The starting design is a 76-residue minibinder that lays three strands and their neighbouring loops against a bacterial VOC domain-containing protein.

Target sequence: MSQGINVVGLYVDDQDAALAFYVDKLGFRVHTDVRNGPYRWLTVQHPEQPSFQLGLFQPGPPIHDEATAQTLRAMVAKGAMPPLVLTVADCRAAYAQLRERGVEFTQEPIDRFGSVDAGFRDPAGNGWKMIQAAGGAQ

Starting binder: SEKEYPVTAKDKDGNKIKATAMKIEDDLFNVNIKDKDGKPILYVLVNEETGRLSLISSSEAAKKYYEENGIKIIIQ

Structure prediction before any mutation:
Amino acid sequence: MSQGINVVGLYVDDQDAALAFYVDKLGFRVHTDVRNGPYRWLTVQHPEQPSFQLGLFQPGPPIHDEATAQTLRAMVAKGAMPPLVLTVADCRAAYAQLRERGVEFTQEPIDRFGSVDAGFRDPAGNGWKMIQAAGGAQ
Amino acid sequence: SEKEYPVTAKDKDGNKIKATAMKIEDDLFNVNIKDKDGKPILYVLVNEETGRLSLISSSEAAKKYYEENGIKIIIQ
């Protein structure tokens, strides 16, 4: 029986830049940061999701041959990878705060049937949708 | 950062293979398999409790090497 999803990977072109973005701007925490030769196993964790990790993995040999690695980097940079979704309590407030921290939004907050969403990309080009949670505190 | 762990790697014929192992979680190790000159060939995840190997290198050369050599790994 499975215990759930432990790690989901994102391809990033610069692991230090990605780490700074997720930790310093988005408030994630480093979970694992281990090097084994040229390969760095780097994961971050959202404080509200202690059983789930986001892997920040760099394409390259010998994980990938160089042609594949270049293709992966290009696809990420174009924003062609599946978007991720970040849920927030107050999208407009989060937008203002993240902009102050230097996050570049590709879509400003927009109202949709009682919800608000915005969009941004990480430094590598991975797309995020930031969506206000429906409903309120009980 | 974790320190490197002692590791023994052998092919299906019992020949010793150069390898380095780094712990990434309680029972999980990232193991680099190297050629005779120390150049990385592939990476596997090793669950120390079960001994299960999971190839994470996806290149054709890495897959071929992995399939042809029957790699055995023991973390010390």
């Amino acid at each position: 029986m499975s215990q759930g999803i432990n790690v989901v990977g994102l391809y990033v072109d610069d692991q230090d830049a990605a780490l700074a973005f997720y930790v310093d701007k988005l408030g994630f925490r480093v979970h694992t940061d281990v090097r084994n030769g040229p390969y760095r196993w780097l994961t971050v964790q959202h404080p509200e999701q202690p059983s789930f990790q986001l892997g920040l993995f760099q394409p390259g040999p010998p994980i990938h041959d160089e042609a594949t690695a270049q293709t992966l980097r290009a696809m990420v940079a174009k924003g062609a990878m599946p978007p991720l979704v970040l849920t927030v309590a107050d999208c407009r407030a989060a937008y203002a705060q993240l902009r102050e921290r230097g996050v570049e939004f590709t879509q400003e907050p927009i109202d949709r049937f009682g919800s608000v969403d915005a969009g941004f990309r990480d430094p590598a080009g991975n797309g995020w949708k930031m969506i206000q949670a429906a409903g309120g505190a009980q | 950062s974790e320190k490197e762990y002692p590791v023994t790697a052998k092919d299906k014929d019992g020949n010793k293979i150069k390898a380095t192992a780094m712990k990434i979680e309680d029972d999980l190790f990232n193991v680099n398999i190297k050629d005779k000159d120390g150049k990385p060939i592939l990476y596997v995840l090793v669950n120390e409790e079960t001994g299960r190997l999971s190839l994470i290198s996806s290149s054709e050369a890495a897959k071929k090497y992995y399939e042809e050599n029957g790699i055995k790994i023991i973390i010390q």

Every structure and every change in binding described here is computed, not measured.

Binder residues Thr20, Met22, Asn30 and Tyr43 gather around Asn36, on a strand of the target. Nearby, the binder's Ile24 and Leu45 lie against target Trp41, while binder loop residues 56 to 59 follow the target loop from Pro62 to Asp65. Each mutant is compared with its parent, the best design so far.

## I24F + P40F

Binder Ile24, on strand 2, touches target Val34 and Trp41, and binder loop residue Pro40 meets target Pro38 and Pro62. What happens if both become phenylalanine?

Prediction: The pair is strongly deleterious. No reliable binding arrangement emerges. The rings may be too bulky, but neither mutation can be blamed individually.

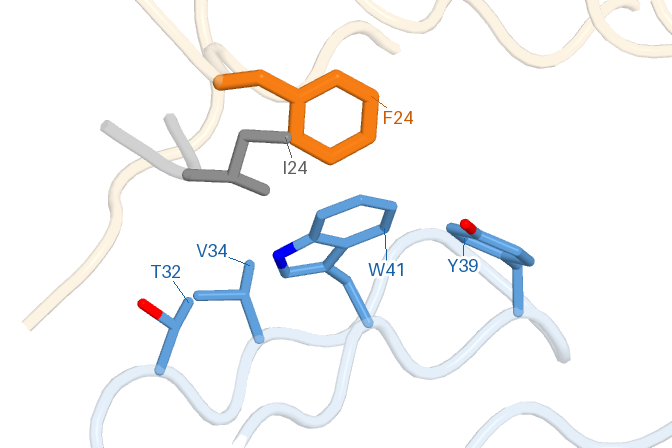
I24F near target Val34 and Trp41, with the old side chain gray, the new one orange and target residues blue. Here and below, any dashes link polar atoms that lie close in one sampled model; only those that persist from model to model count as bonds in the text.

## Y43T

On binder strand 4, Tyr43 hydrogen-bonds to the backbone of target Asn36 and rests against Asn36, Tyr39, Pro62 and Ile63. How does threonine fare here?

Prediction: Strongly deleterious, with no dependable model of the complex. Threonine keeps a hydroxyl but is probably too short to span the target's strands and loop.

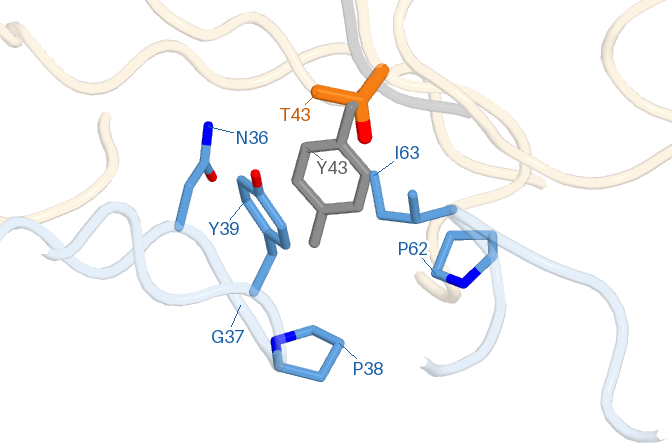
Y43T overlaid on the parent's pose, with target Asn36, Tyr39, Pro62 and Ile63.

## N32H

Asn32, on binder strand 3, only grazes target Asn36. What does histidine do in its place?

Prediction: The mutation is highly deleterious, and the binder cannot be placed with confidence. So faint an original contact does not explain this, though the ring may lack room.

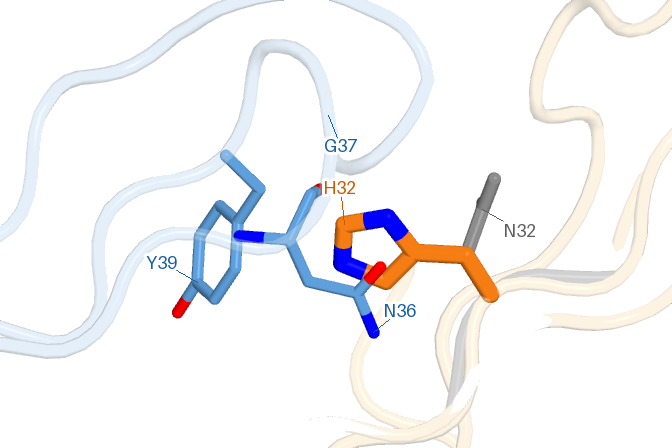
N32H overlaid on the parent's pose, with target Asn36, Gly37 and Tyr39.

## V46F

Val46 sits on binder strand 4 without consistently touching the target. Does phenylalanine make a difference?

Prediction: Neutral, so the parent stays. The ring finds no steady partner either. Binder Ser59 loses its backbone hydrogen bond with target Ile63 and its contact with His64, at no evident cost.

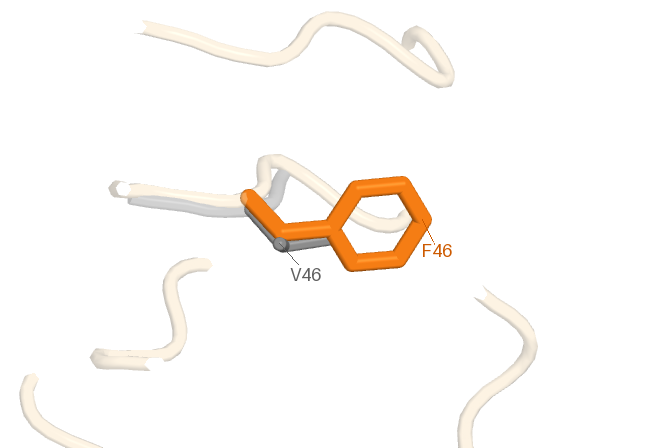
V46F, with no target residue close enough to be drawn.

## Y43R

Binder Tyr43 bridges target Asn36 and Tyr39 on one side and Pro62 and Ile63 on the other. Can arginine take its place?

Prediction: The effect is strongly deleterious, leaving no convincing complex. Arginine has reach, but a flexible, charged chain is probably a poor substitute for a ring on this largely nonpolar patch.

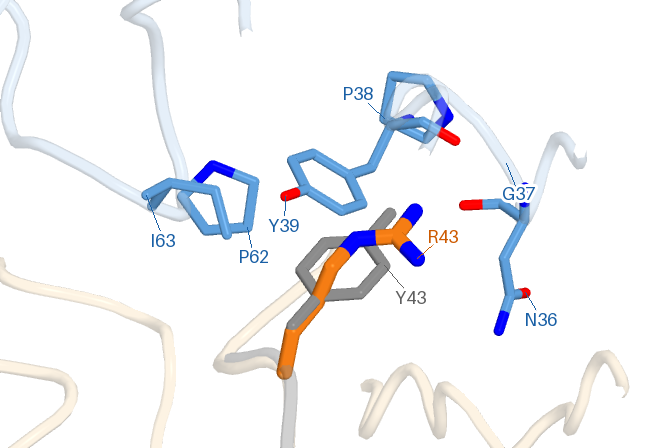
Y43R overlaid on the parent's pose, with target Asn36, Tyr39, Pro62 and Ile63.

## N30L

Asn30, on binder strand 3, hydrogen-bonds to target Asn36 through both backbone and side chain, and touches target Tyr39. What follows from a switch to leucine?

Prediction: The switch is beneficial, and this mutant becomes the parent. Leu30 keeps the backbone bond and lies against target Asn36 and Tyr39, while binder Glu4 gains contact with Asn36. Nonpolar packing beside the aromatic ring seems to outweigh the lost side-chain bond.

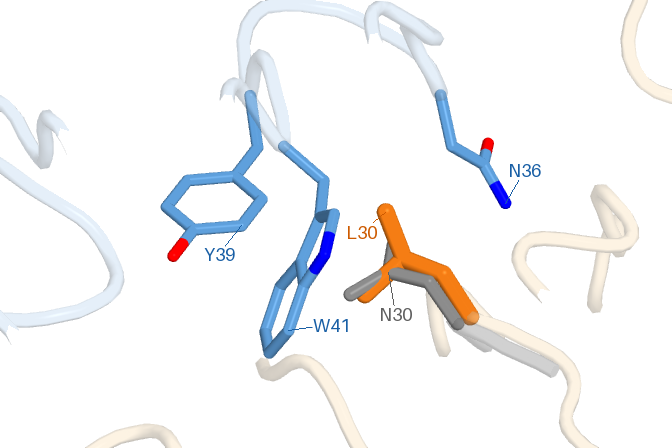
N30L with target Asn36, Tyr39 and Trp41.

## E25L

Glu25, on binder strand 2, hydrogen-bonds to target Gln53. How does leucine do at this position?

Prediction: Here it is deleterious. Leu25 touches target Asn6 but cannot bond to Gln53, and binder Ile24 loses contact with target Val34. This polar corner apparently prefers a hydrogen-bonding partner.

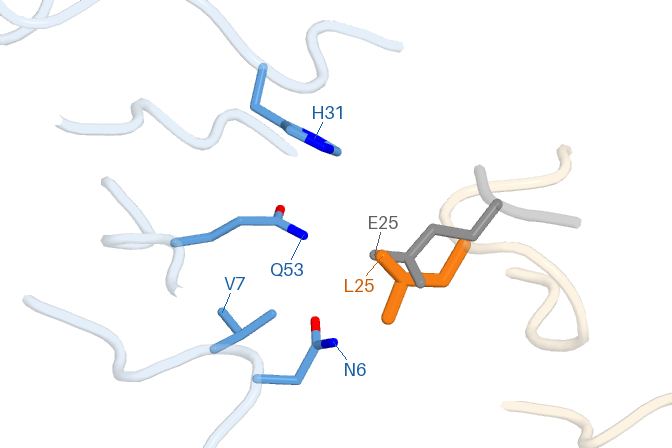
E25L with target Asn6, His31 and Gln53.

## Y43E

In this parent, binder Tyr43 bonds to the backbones of target Asn36 and Tyr39 and still lies against Pro62 and Ile63. What if it becomes glutamate?

Prediction: Severely deleterious, with the binder's placement left uncertain. Glutamate probably sacrifices the ring's packing, and its carboxylate cannot donate a hydrogen bond as tyrosine does.

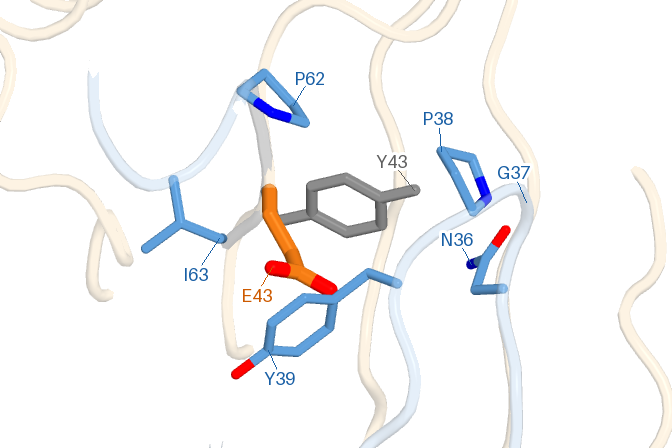
Y43E overlaid on the parent's pose, with target Asn36, Tyr39, Pro62 and Ile63.

## E4A

Binder loop residue Glu4 leans on target Asn36. What comes of trimming it to alanine?

Prediction: The trim is neutral and is not kept. Ala4 still reaches Asn36, suggesting that the carboxylate adds little. Binder Glu25 gains a hydrogen bond to target Asn6, while binder Ile24 loses touch with target Val34.

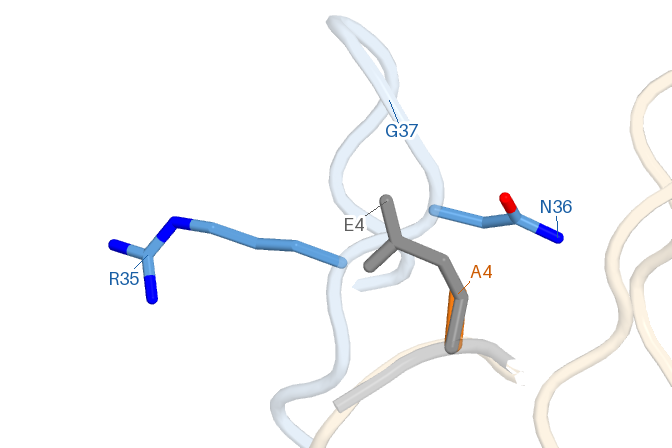
E4A with target Arg35, Asn36 and Gly37.

## S58N

Binder loop residue Ser58 makes two hydrogen bonds to the backbone of target Ile63, through its own backbone and its side chain. How does asparagine compare?

Prediction: It is neutral, and serine stays. The bond between backbones survives, while the side-chain bond goes, as does binder Ser57's contact with Ile63. The hydroxyl therefore looks dispensable.

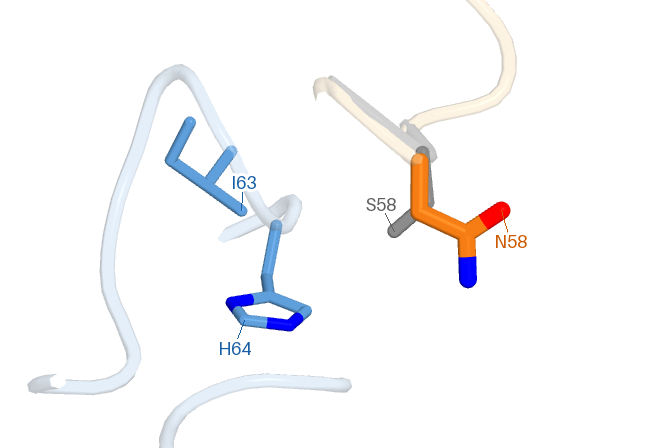
S58N with target Ile63 and His64.

## M22V

Met22, on binder strand 2, lies across target Val34 and Asn36. What does the shorter, branched valine do?

Prediction: Valine is beneficial and is carried forward. It touches only Asn36. Binder Glu2 gains packing and a hydrogen bond to the backbone at target Arg35, while binder Glu4 leaves Asn36. Valine's preference for strands may help, or its smaller size may let Glu2 approach.

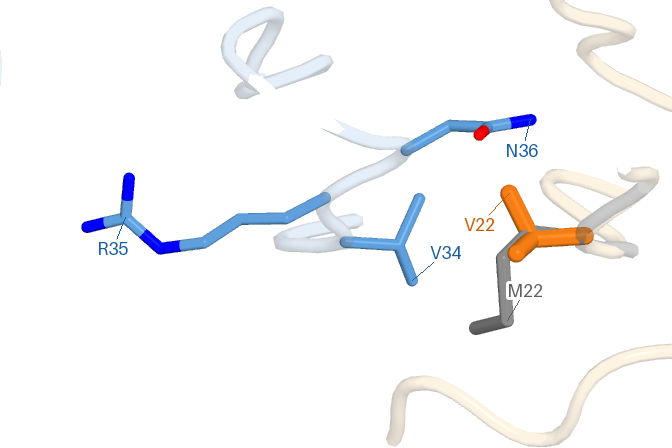
M22V with target Val34, Arg35 and Asn36.

## S58P

Binder Ser58 still holds the backbone of target Ile63 by two hydrogen bonds. What is the effect of proline in this loop?

Prediction: The effect is deleterious. Pro58 touches target Ile63 and His64 but makes neither bond. Binder Ile56 and Ser57 also lose contacts with that target loop, although binder Val22 gains target Val34. Since asparagine is tolerated, proline's missing amide hydrogen or its rigidity is the likely cause.

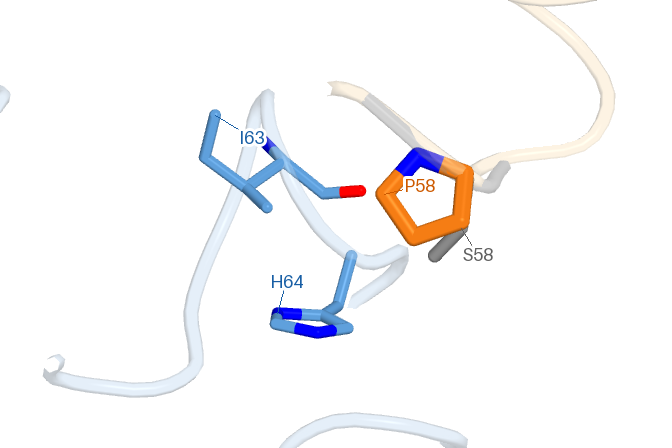
S58P with target Ile63 and His64.

## A21G

Ala21, on binder strand 2, has only marginal contact with target Asn36. Does removing its methyl group matter?

Prediction: Removing it is deleterious. Glycine's contact is just as marginal, so the interface offers no explanation. Added flexibility may destabilize the strand.

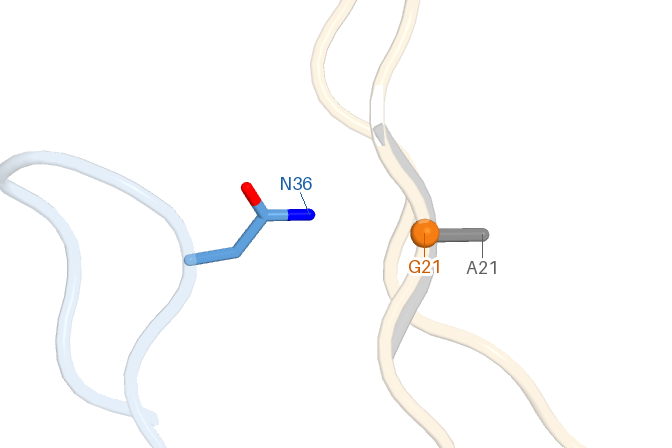
A21G with target Asn36.

## K23R + L28R

Lys23, on binder strand 2, brushes target Val34, and Leu28, on binder strand 3, has no lasting target contact. What if both become arginine?

Prediction: Together they are beneficial, and both pass into the parent. Arg23 still only brushes Val34, but Arg28 hydrogen-bonds to target Asn6, and binder Glu25 gains a bond to target His31. These polar links plausibly explain the gain, though neither mutation is tested alone.

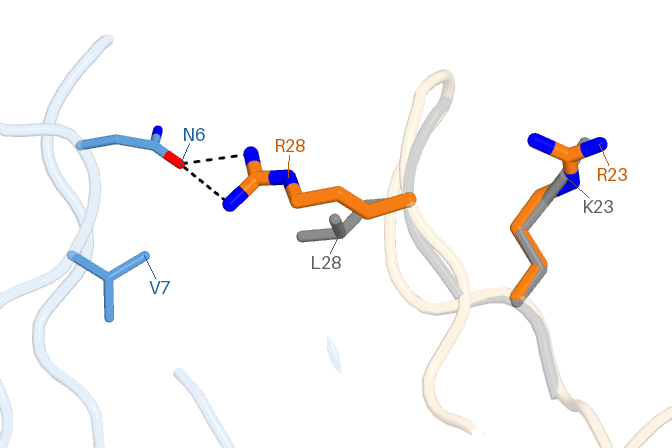
K23R + L28R with target Asn6 and Val7.

## E2D

Binder loop residue Glu2 touches target Val34 and Arg35 and bonds to the latter's backbone. How does aspartate, one carbon shorter, perform?

Prediction: Neutral, so glutamate remains. Asp2 keeps the hydrogen bond and the Val34 contact, and the lost packing against Arg35 appears to matter little.

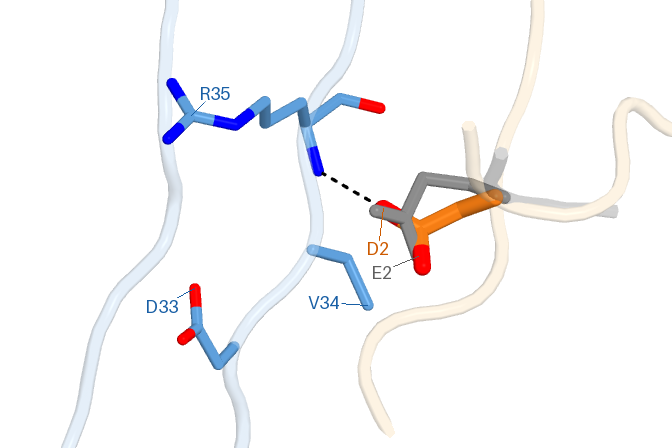
E2D with target Asp33, Val34 and Arg35.

## Y43R in the current parent

Binder Tyr43 still bonds to the backbone of target Asn36 and contacts Asn36, Tyr39, Pro62 and Ile63. With the binder changed around it, how does arginine fare?

Prediction: Again it is strongly deleterious, and no trustworthy arrangement is found. The gains elsewhere apparently cannot make up for losing the tyrosine.

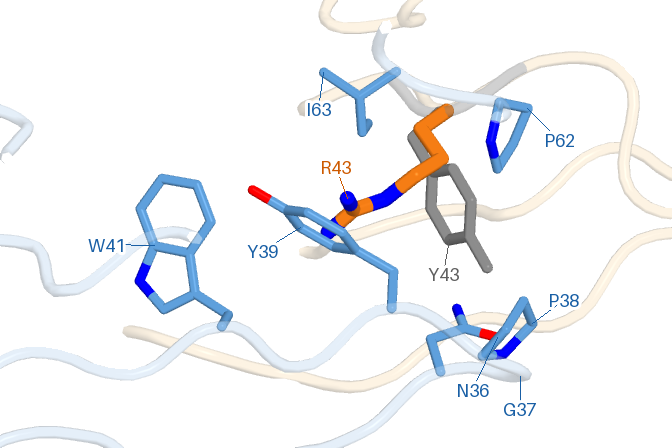
Y43R overlaid on the parent's pose, with target Asn36, Tyr39, Trp41, Pro62 and Ile63.

## V22Q + I56F

Binder Val22 touches target Asn36, and binder loop residue Ile56 touches target Tyr39 and Ile63. What do glutamine and phenylalanine do together?

Prediction: The combination is deleterious. Gln22 bonds to the backbones of target Arg35 and Asn36, and Phe56 adds target Trp41 to its contacts. Among other shifts, binder Ile24, Glu25 and Leu30 lose contacts with target Val34, His31 and Asn36, respectively. The new contacts may disturb the existing fit, but the two mutations' effects cannot be separated.

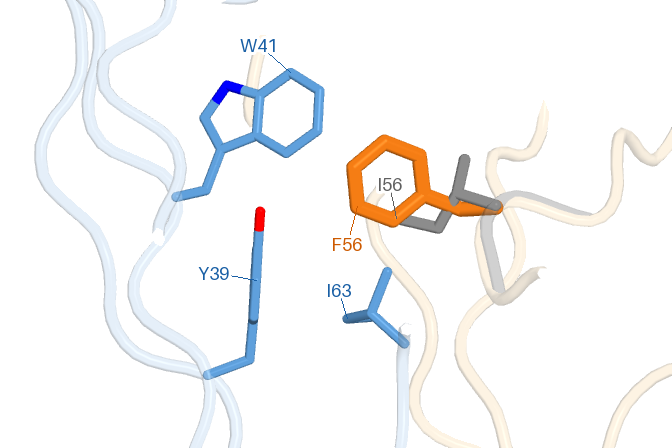
I56F with target Tyr39, Trp41 and Ile63.

## L30E

Binder Leu30 rests on target Asn36 and Tyr39, with a backbone hydrogen bond to Asn36. What happens with glutamate here?

Prediction: Glutamate is highly deleterious, giving no well-defined complex. With asparagine workable and leucine preferred, burying a charge beside the target's aromatic residues is the probable problem.

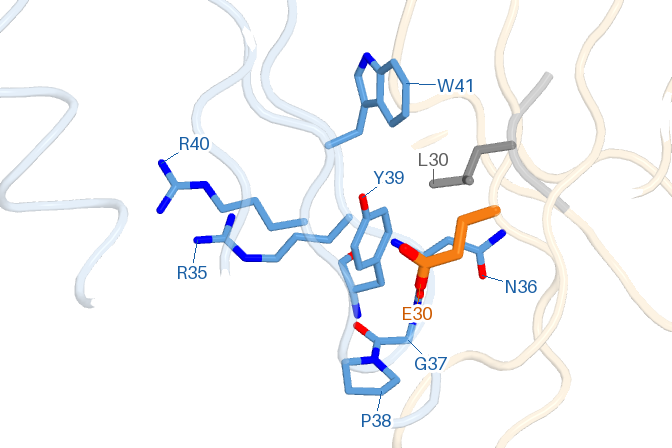
L30E overlaid on the parent's pose, with target Asn36, Tyr39 and Trp41.

## E25L + Y43M

Binder Glu25 bonds to target His31 and Gln53, while binder Tyr43 spans target Asn36, Tyr39, Pro62 and Ile63. What do two nonpolar replacements bring?

Prediction: A strongly deleterious change. Met43 retains Tyr39, Pro62 and Ile63 but loses Asn36, and Leu25 hardly reaches the target. Binder Arg28 loses its bond to target Asn6, and binder Ser59 its links to target Ile63 and His64. Lost hydrogen bonds probably contribute. E25L alone is deleterious in an earlier parent, so methionine's share is unclear.

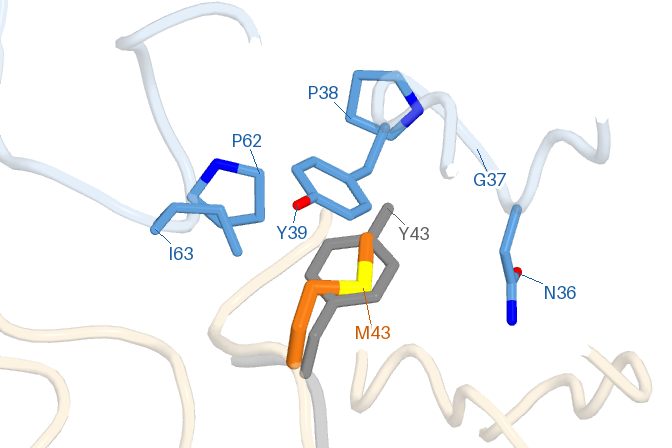
Y43M with target Asn36, Tyr39, Pro62 and Ile63.

## What this target wants

The best design carries M22V + K23R + L28R + N30L, a combination predicted to be strongly beneficial relative to the start, with a confidently modelled interface.

Final binder: SEKEYPVTAKDKDGNKIKATAVRIEDDRFLVNIKDKDGKPILYVLVNEETGRLSLISSSEAAKKYYEENGIKIIIQ

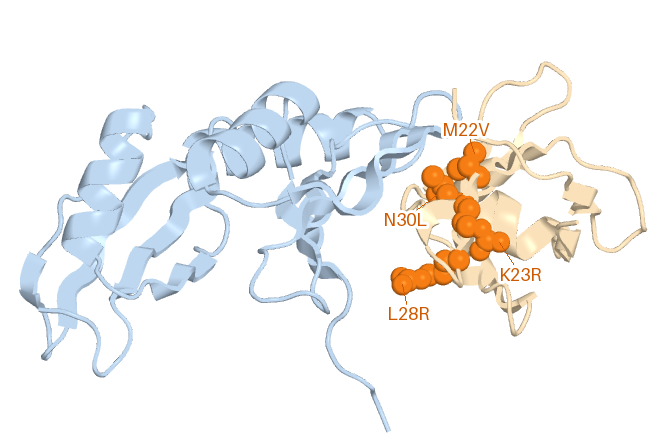
The whole final complex, with the target pale blue, the binder pale orange and side chains that differ from the start as orange spheres.

The predictions favor a binder that surrounds target Asn36 and covers the nonpolar surface beside it. They favor tyrosine at binder position 43, combining broad packing with a hydrogen bond to the target backbone, along with nonpolar leucine at 30 and compact valine at 22. Binder Thr20, Ile24 and Leu45 keep their contacts from start to final design, though none is tested alone.

Toward target Asn6, His31 and Gln53, the predictions favor hydrogen-bonding side chains: glutamate at binder position 25 and arginine at 28, the latter tested only alongside Arg23. At binder position 58, they favor a residue that preserves the backbone bond with target Ile63.

They disfavor short or charged replacements for binder Tyr43, negative charge at 30, histidine at 32, leucine at 25, glycine at 21 and proline at 58, as well as the pairs I24F + P40F and V22Q + I56F.